Substitutions in a minibinder designed against a Halogranum glutathione S-transferase domain

The target is the N-terminal domain of a glutathione S-transferase from Halogranum.

Target sequence: MSDDEPTITLYRLQACPYCERVVRKLQECDVDYRSRFVEPMHSDRNVVKRISGKRSVPAIEDHSTGVTMSESANIVDYLEKTYGGAA

Starting binder sequence: PSIMEILQSGDMNKLMNFFAKLIIENKNDPELVEDYYEDIKENLPIIYTGYGSDKYREYYRKLFDEDPKEFDRLMNRYAEEFKEKVKKLQ

This is the structural model for those sequences.
Amino acid sequence: MSDDEPTITLYRLQACPYCERVVRKLQECDVDYRSRFVEPMHSDRNVVKRISGKRSVPAIEDHSTGVTMSESANIVDYLEKTYGGAA
Amino acid sequence: PSIMEILQSGDMNKLMNFFAKLIIENKNDPELVEDYYEDIKENLPIIYTGYGSDKYREYYRKLFDEDPKEFDRLMNRYAEEFKEKVKKLQ
């Protein structure tokens, strides 16, 4: 029975450049991830707030480390420090 | 029109009018008003880099790639200008 949980869940919007920056870093670091597209309006995003502490995107949940965070620059730096040696 | 239809149209004036109407209609609910200001702030980059005209896309994608801190400052400035415009309507 395979484990179908990703290493990272990325909460994102379509066509968001900050989200695309995080996707590129995840791909560069060869991290197993899954994208979850959120509702366009913040008022509709209570599920994301319960997970990340904020309704904003991009946000990640790292299932291997227990880390959650938002803000694309923070996420990129985290991914590089945590997974960047694998390239 | 829905928010997705407005975003996909790339029409900044329609986006701003959509949110201005919502903010004015809900002026007595400050938490919801703040959500709407955050919504337009989050969607400005999407229009400029994703759904806007080819010239806007090329310029703003290059700016985002080469100087993301300046891109952030510019998007924040546009969001504050919108907020000031809405306050003048009230």

The structures described here, and every statement about binding drawn from them, come from computation rather than measurement.

The first mutant carries L32R, in helix 3 of the binder, where the leucine only grazes target S43. The substitution is predicted to be neutral, and the starting design remains the running best. The arginine finds no lasting partner, and binder D35 loses its contact with target H42. Position 32 probably lies too near the edge of the interface for this exchange to matter.

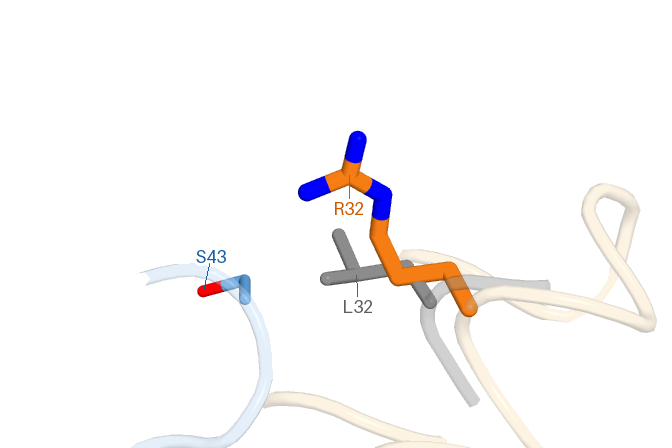
L32R beside target S43, with the old side chain in gray, the new one in orange and target residues in blue. Here and below, any dashes link polar atoms that lie close in one sampled model; the description keeps to bonds found in a majority of the models.

F71R replaces a helix 5 phenylalanine that rests against target Y18. Computed binding goes down sharply, and the substitution is discarded. The mutant cannot be placed on the target with confidence, so its contacts are unknown. A flexible, charged side chain is plausibly a poor replacement for a ring that covers the tyrosine and may also support the binder's own fold.

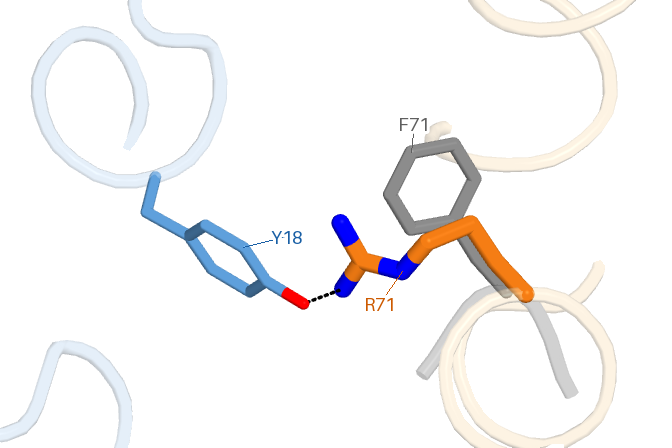
Binder substitution F71R and target Y18.

N76D, also in helix 5, changes an asparagine that has no consistent contact with the target. It is predicted to be strongly beneficial, and this mutant becomes the running best. The aspartate makes no consistent contact either. Elsewhere, binder I3 leaves target M41 and binder E42 loses its hydrogen bond to the backbone of target V57. These changes do not explain the gain.

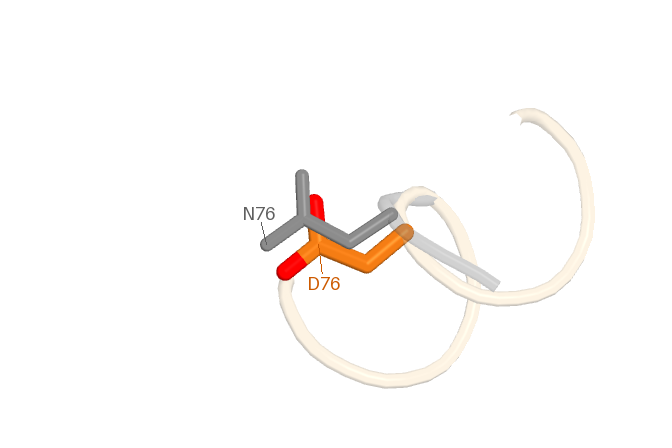
The site of N76D, with no target residue close enough to be drawn.

D39L alters a helix 3 aspartate that lies against target M41 and H42 and forms hydrogen bonds to both the backbone and the side chain of H42. The predicted effect is strongly deleterious. Leucine still touches both residues but cannot form the hydrogen bonds, and binder E38 and E42 lose contact with H42. Binder I3 and F18 gain contact with M41, and binder D35 gains a salt bridge to target K49, without making up the loss. The carboxylate at position 39 appears to anchor this target loop in a way that nonpolar contact alone cannot.

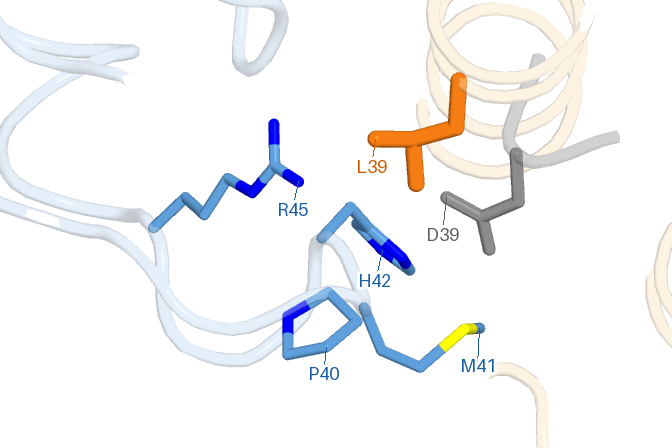
D39L among target P40, M41, H42 and R45.

The neighbouring substitution E38S shortens a glutamate that lies against target H42. Computed binding falls steeply, and the glutamate is retained. Serine hardly reaches the histidine. The longer side chain probably helps to enclose H42, and serine's weaker preference for helices may add to the cost.

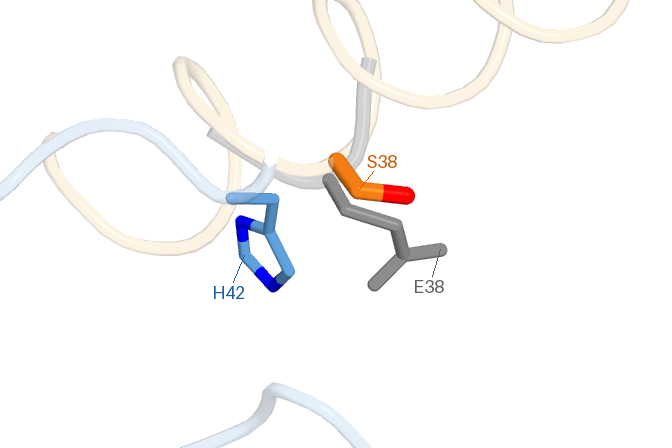
E38S next to target H42.

D35Y lies one helical turn away, at an aspartate that in the running best contacts only target H42. The substitution is predicted to be beneficial and is carried forward with N76D. Tyrosine keeps the contact with H42, extends to target S43 and R55, and forms a hydrogen bond to R55. The likely advantage is that a large ring can span residues from two target loops while still offering a polar group to the arginine.

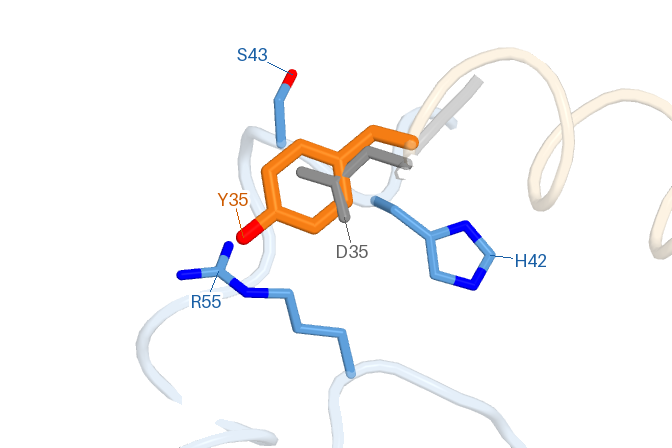
D35Y with target H42, S43 and R55.

In helix 4, F64M replaces a phenylalanine that lies across target P17, Y18 and R21. Computed binding goes down by a large margin. Methionine holds on to P17 alone. Contacts appear between binder I3 and target M41 and between binder F71 and target P17, and the hydrogen bond from binder E42 to the target V57 backbone returns, but the mutant is not kept. A broad, flat ring seems to cover this part of the target helix better than a narrow, flexible chain, even though both are hydrophobic.

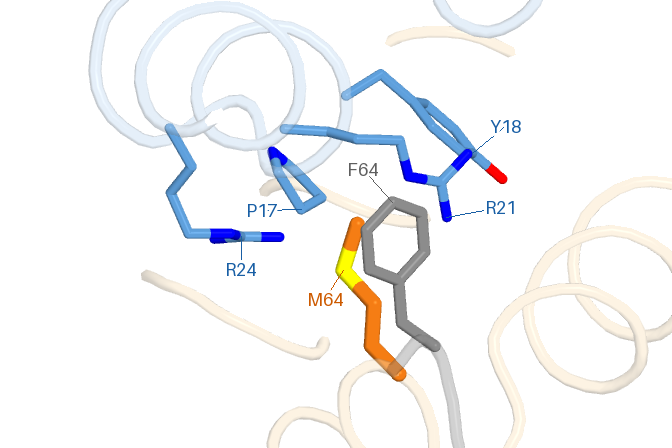
F64M facing target P17, Y18, R21 and R24.

I46Y changes a helix 3 isoleucine that fits against target L13, A15 and C16. This mutant is predicted to bind much more weakly than the running best. No reliable arrangement of the complex emerges. The isoleucine sits close against a target loop, and a tyrosine ring may be too bulky for the available space.

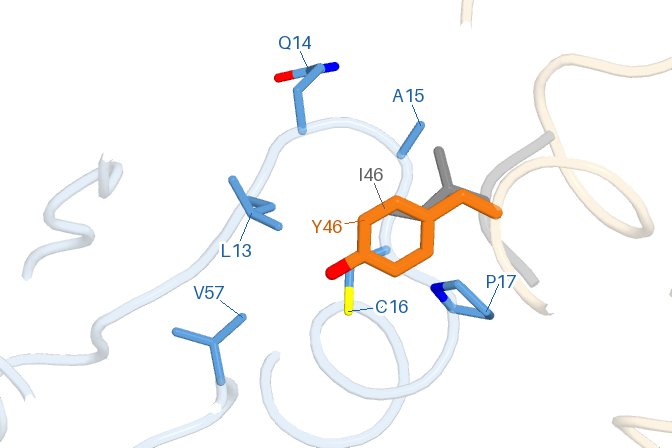
I46Y near target L13, Q14, A15, C16, P17 and V57.

The next mutant combines Y36W, P45L and F71I. In the running best, binder Y36 touches target M41, P45 touches target P17 and Y18, and F71 touches Y18. Together the substitutions are predicted to be strongly deleterious. W36 only brushes M41, L45 keeps the proline's partners, and I71 has no lasting contact with the target. Binder M4 and L7 gain contact with target P40, while Y35 lets go of target R55 and E38 of target H42. The loss cannot be assigned to one substitution, although it agrees with F71R in suggesting that an aromatic ring suits position 71.

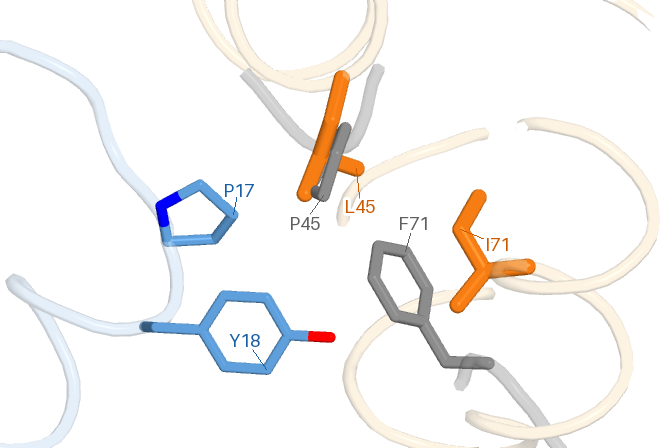
P45L and F71I with target P17 and Y18.

Q8E, I46S and F64M are then made together. Binder Q8, in helix 1, has no regular partner on the target, whereas I46 meets target L13, A15 and C16, and F64 meets P17, Y18 and R21. Computed binding drops far below that of the running best, and none of the three is kept. The predictions do not settle on a dependable complex. F64M is strongly deleterious by itself and could account for the result, so the separate effects of Q8E and of a small polar residue at position 46 remain unknown.

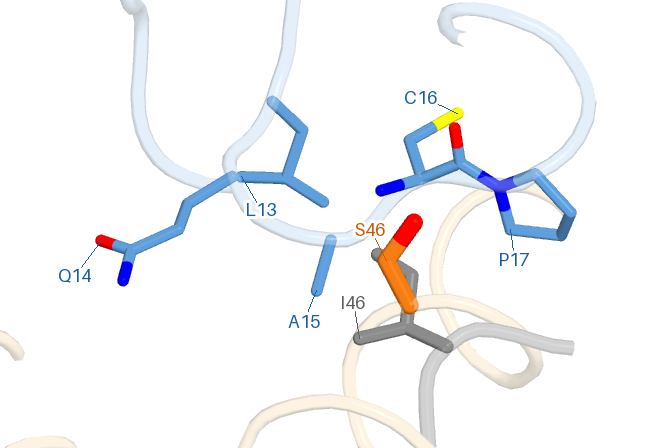
I46S beside target L13, Q14, A15, C16 and P17.

Another mutant joins L7I in helix 1, N43Y in helix 3 and D76N in helix 5, the last restoring the starting residue. None of the three outgoing side chains touches the target consistently. Computed binding goes up, and this becomes the running best, with D35Y retained. I7 and N76 remain out of contact, but Y43 settles against target L13 and P40 and forms a hydrogen bond to the P40 backbone. Binder M4 also gains contact with P40, and binder E42 regains its hydrogen bond to the target V57 backbone. The tyrosine is the most visible candidate for the gain, though this mutant does not isolate it. Aspartate at position 76 is evidently not required for a favorable prediction in this combination.

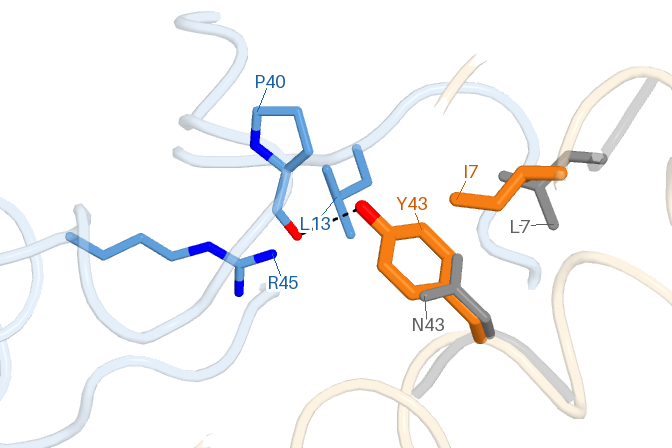
N43Y and L7I, shown with target L13, P40 and R45.

D39E lengthens by one methylene the aspartate that contacts target M41 and hydrogen-bonds to the backbone and side chain of target H42. The substitution is predicted to be highly deleterious. Glutamate keeps contact with both residues and retains the backbone hydrogen bond, but the bond to the histidine side chain disappears. Binder F19, Y35 and E38 also lose their respective contacts with target M41, S43 and H42. Taken with D39L, this suggests that the site needs a carboxylate at just the reach of aspartate, and that matching the charge is not enough.

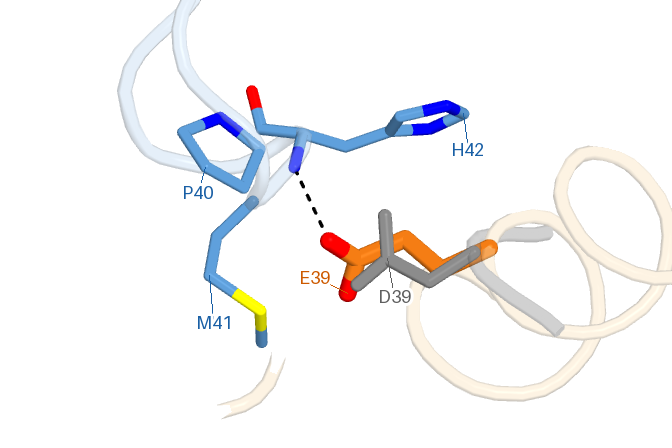
D39E with target P40, M41 and H42.

D72E makes the same exchange in helix 5, where the aspartate touches target Y18 and forms a hydrogen bond to it. Computed binding is essentially unchanged, and the running best keeps D72. Glutamate loses the hydrogen bond and makes only marginal contact with the tyrosine. This bond therefore seems to contribute little, perhaps because water can readily take its place.

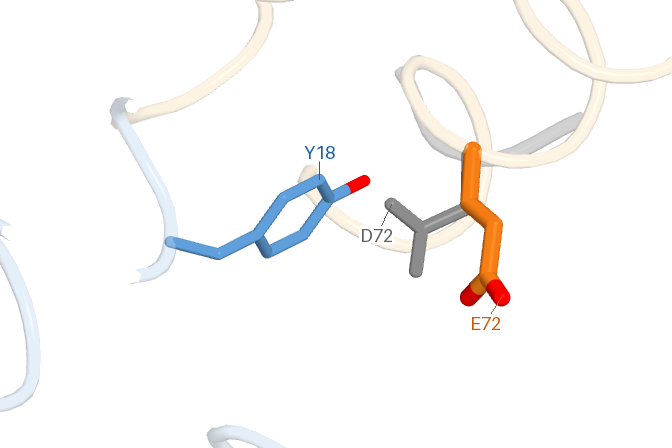
D72E alongside target Y18.

I46M, Y51R and D72A are combined in one mutant. Binder I46 contacts target L13, A15 and C16, Y51 contacts A15, and D72 is hydrogen-bonded to target Y18. The combination is predicted to be deleterious. M46 keeps L13 and C16 but not A15, R51 has no stable contact, and A72 scarcely meets Y18. Binder Y43 also loses target L13, while binder F18 gains target M41. Since D72E gives up the same hydrogen bond without a clear cost, poorer coverage of L13 and A15 is the more plausible cause, although the three substitutions are not separated.

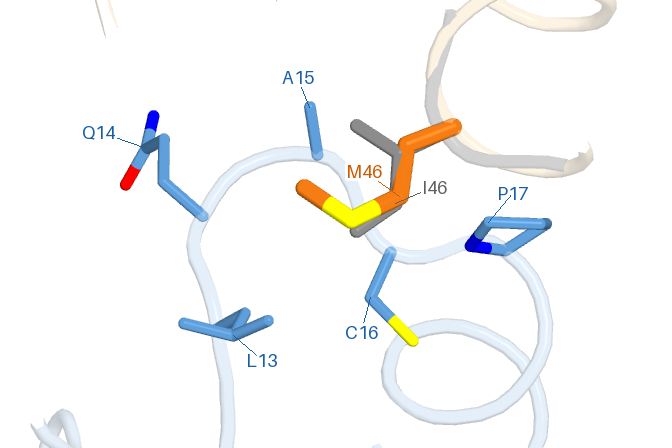
I46M against target L13, Q14, A15, C16 and P17.

I46K, made alone, puts a lysine in place of the isoleucine that meets target L13, A15 and C16. Computed binding goes down markedly. Lysine keeps C16 and forms a hydrogen bond to the backbone of target Q14, but it gives up L13 and A15. Binder Y43 loses L13 as well, and the bond from binder E42 to the target V57 backbone is broken. A new hydrogen bond apparently cannot repay the loss of a close nonpolar fit and the cost of bringing a charge into this patch.

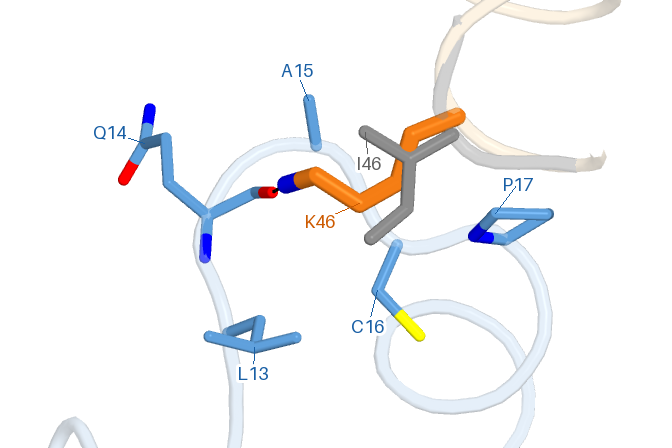
I46K and the target stretch from L13 to P17.

Y43L replaces the tyrosine that lies against target L13 and P40 and bonds to the P40 backbone. The predicted effect is deleterious, so the tyrosine stays. Leucine, like the original asparagine, makes no sustained contact with the target. Position 43 seems to need the reach of tyrosine, and perhaps its hydroxyl, rather than hydrophobicity alone. This supports a role for N43Y in the earlier three-substitution gain.

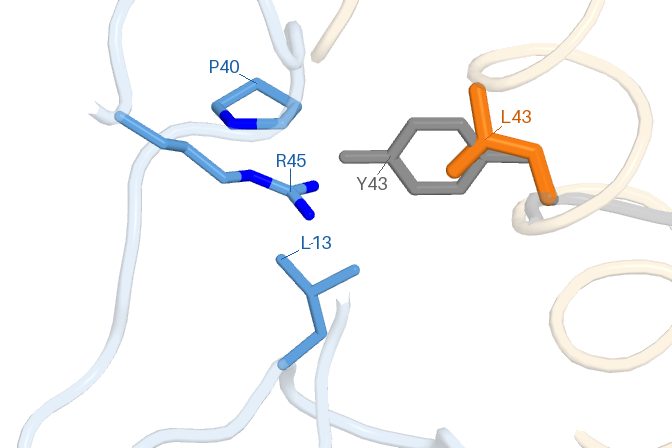
Y43L near target L13, P40 and R45.

A further mutant carries I6L, P45A and I46Y. Binder I6, in helix 1, does not regularly touch the target, P45 rests against target P17 and Y18, and I46 against L13, A15 and C16. Computed binding is much lower than for the running best. L6 stays out of contact, A45 only skims the proline's partners, and Y46 touches L13, C16 and P17 but not A15. Binder E42 and Y43 both lose L13, and E42 loses its bond to the target V57 backbone. New interactions of binder Y43 with the target M41 backbone and binder R61 with target E20 do not compensate. The rearrangement is consistent with crowding by Y46, which was also deleterious alone, so the cost of P45A cannot be judged.

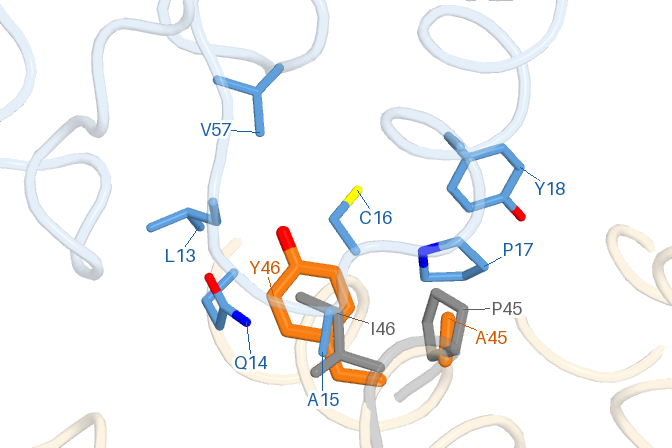
I46Y and P45A with target residues L13 through Y18 and V57.

E42R reverses the charge of a helix 3 glutamate that touches target L13 and H42, forms a salt bridge with R45 and hydrogen-bonds to the V57 backbone. It is predicted to be severely deleterious. Arginine keeps L13 but loses the other interactions. It instead lies against target R55 and bonds to its backbone, bringing like charges close together. With target R45 and R55 both nearby, this site probably favors an acidic side chain.

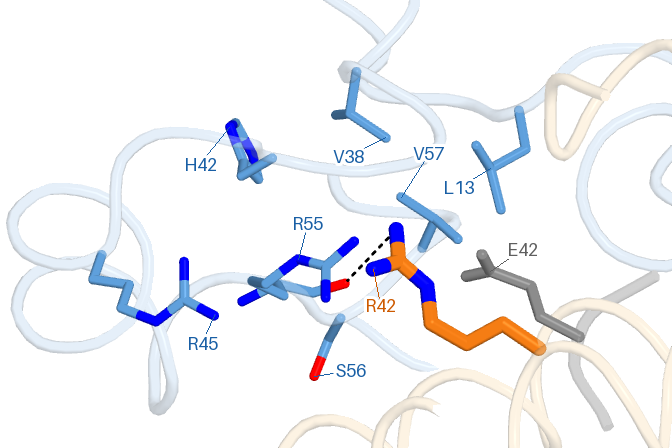
E42R among target L13, H42, R45, R55 and V57.

Y35L, E42Y and Y51L are introduced together. Binder Y35 contacts target H42, S43 and R55 and hydrogen-bonds to R55, E42 engages target L13, H42, R45 and V57, and Y51 touches target A15. Computed binding goes down substantially, and the mutant is set aside. L35 keeps the same neighbours without the hydrogen bond, L51 still touches A15, and Y42 retains only a faint contact with H42. Loss of the glutamate's interactions is a likely contributor, in line with E42R, but the other substitutions may share the cost.

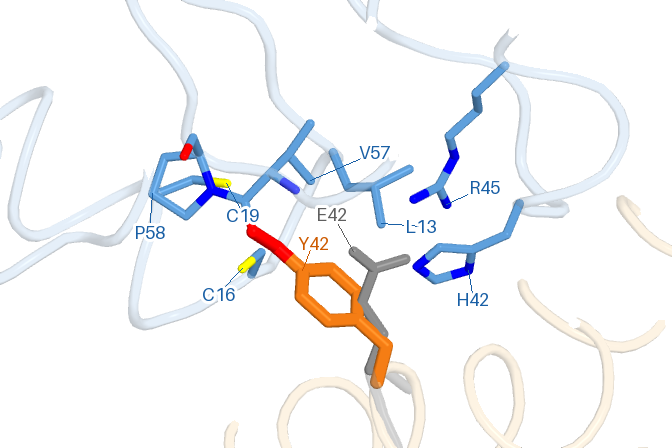
E42Y with target L13, C16, H42, R45 and V57.

The best design overall is the mutant obtained with L7I, N43Y and D76N. Because position 76 has reverted, it differs from the starting binder by L7I, D35Y and N43Y. Its interface is predicted with confidence, and its computed binding is far better than that of the start.

Final binder sequence: PSIMEIIQSGDMNKLMNFFAKLIIENKNDPELVEYYYEDIKEYLPIIYTGYGSDKYREYYRKLFDEDPKEFDRLMNRYAEEFKEKVKKLQ

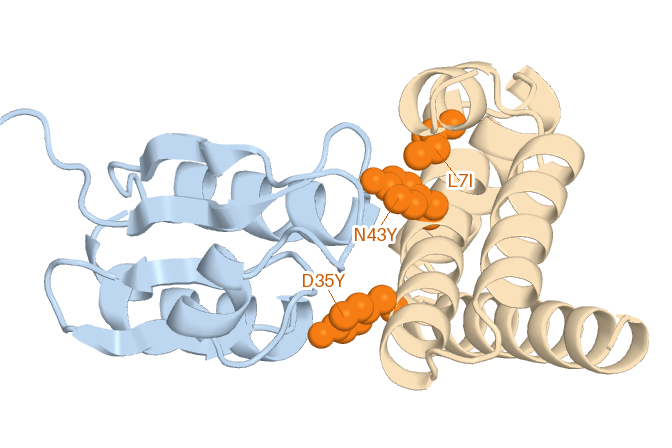
The final complex, with the target in pale blue, the binder in pale orange and the side chains that differ from the start as orange spheres.

For this target, the predictions favor an interface built around binder helix 3, with acidic residues placed precisely. They favor aspartate at 39 to hydrogen-bond to target H42, glutamate at 38 to flank that histidine, and glutamate at 42 to pair with target R45. Tyrosines at 35 and 43 extend the interface to target R55 and to L13 and P40, each combining ring contact with a hydrogen bond. The nonpolar side of the site favors isoleucine at 46 against target L13, A15 and C16, and phenylalanines at 64 and 71 over the target helix bearing Y18. Binder Y36, P45 and Y51 also make contacts, but are changed only in combinations, so their individual requirements are uncertain. Positions 32 and 72 tolerate the single substitutions tried.

The predictions disfavor lengthening D39 or making it nonpolar, shortening E38 to serine, placing a positive charge at 42, putting a bulky or charged residue at 46, and giving up the rings at 43, 64 or 71. New contacts elsewhere do not rescue computed binding in the mutants that disturb these well-fitted side chains.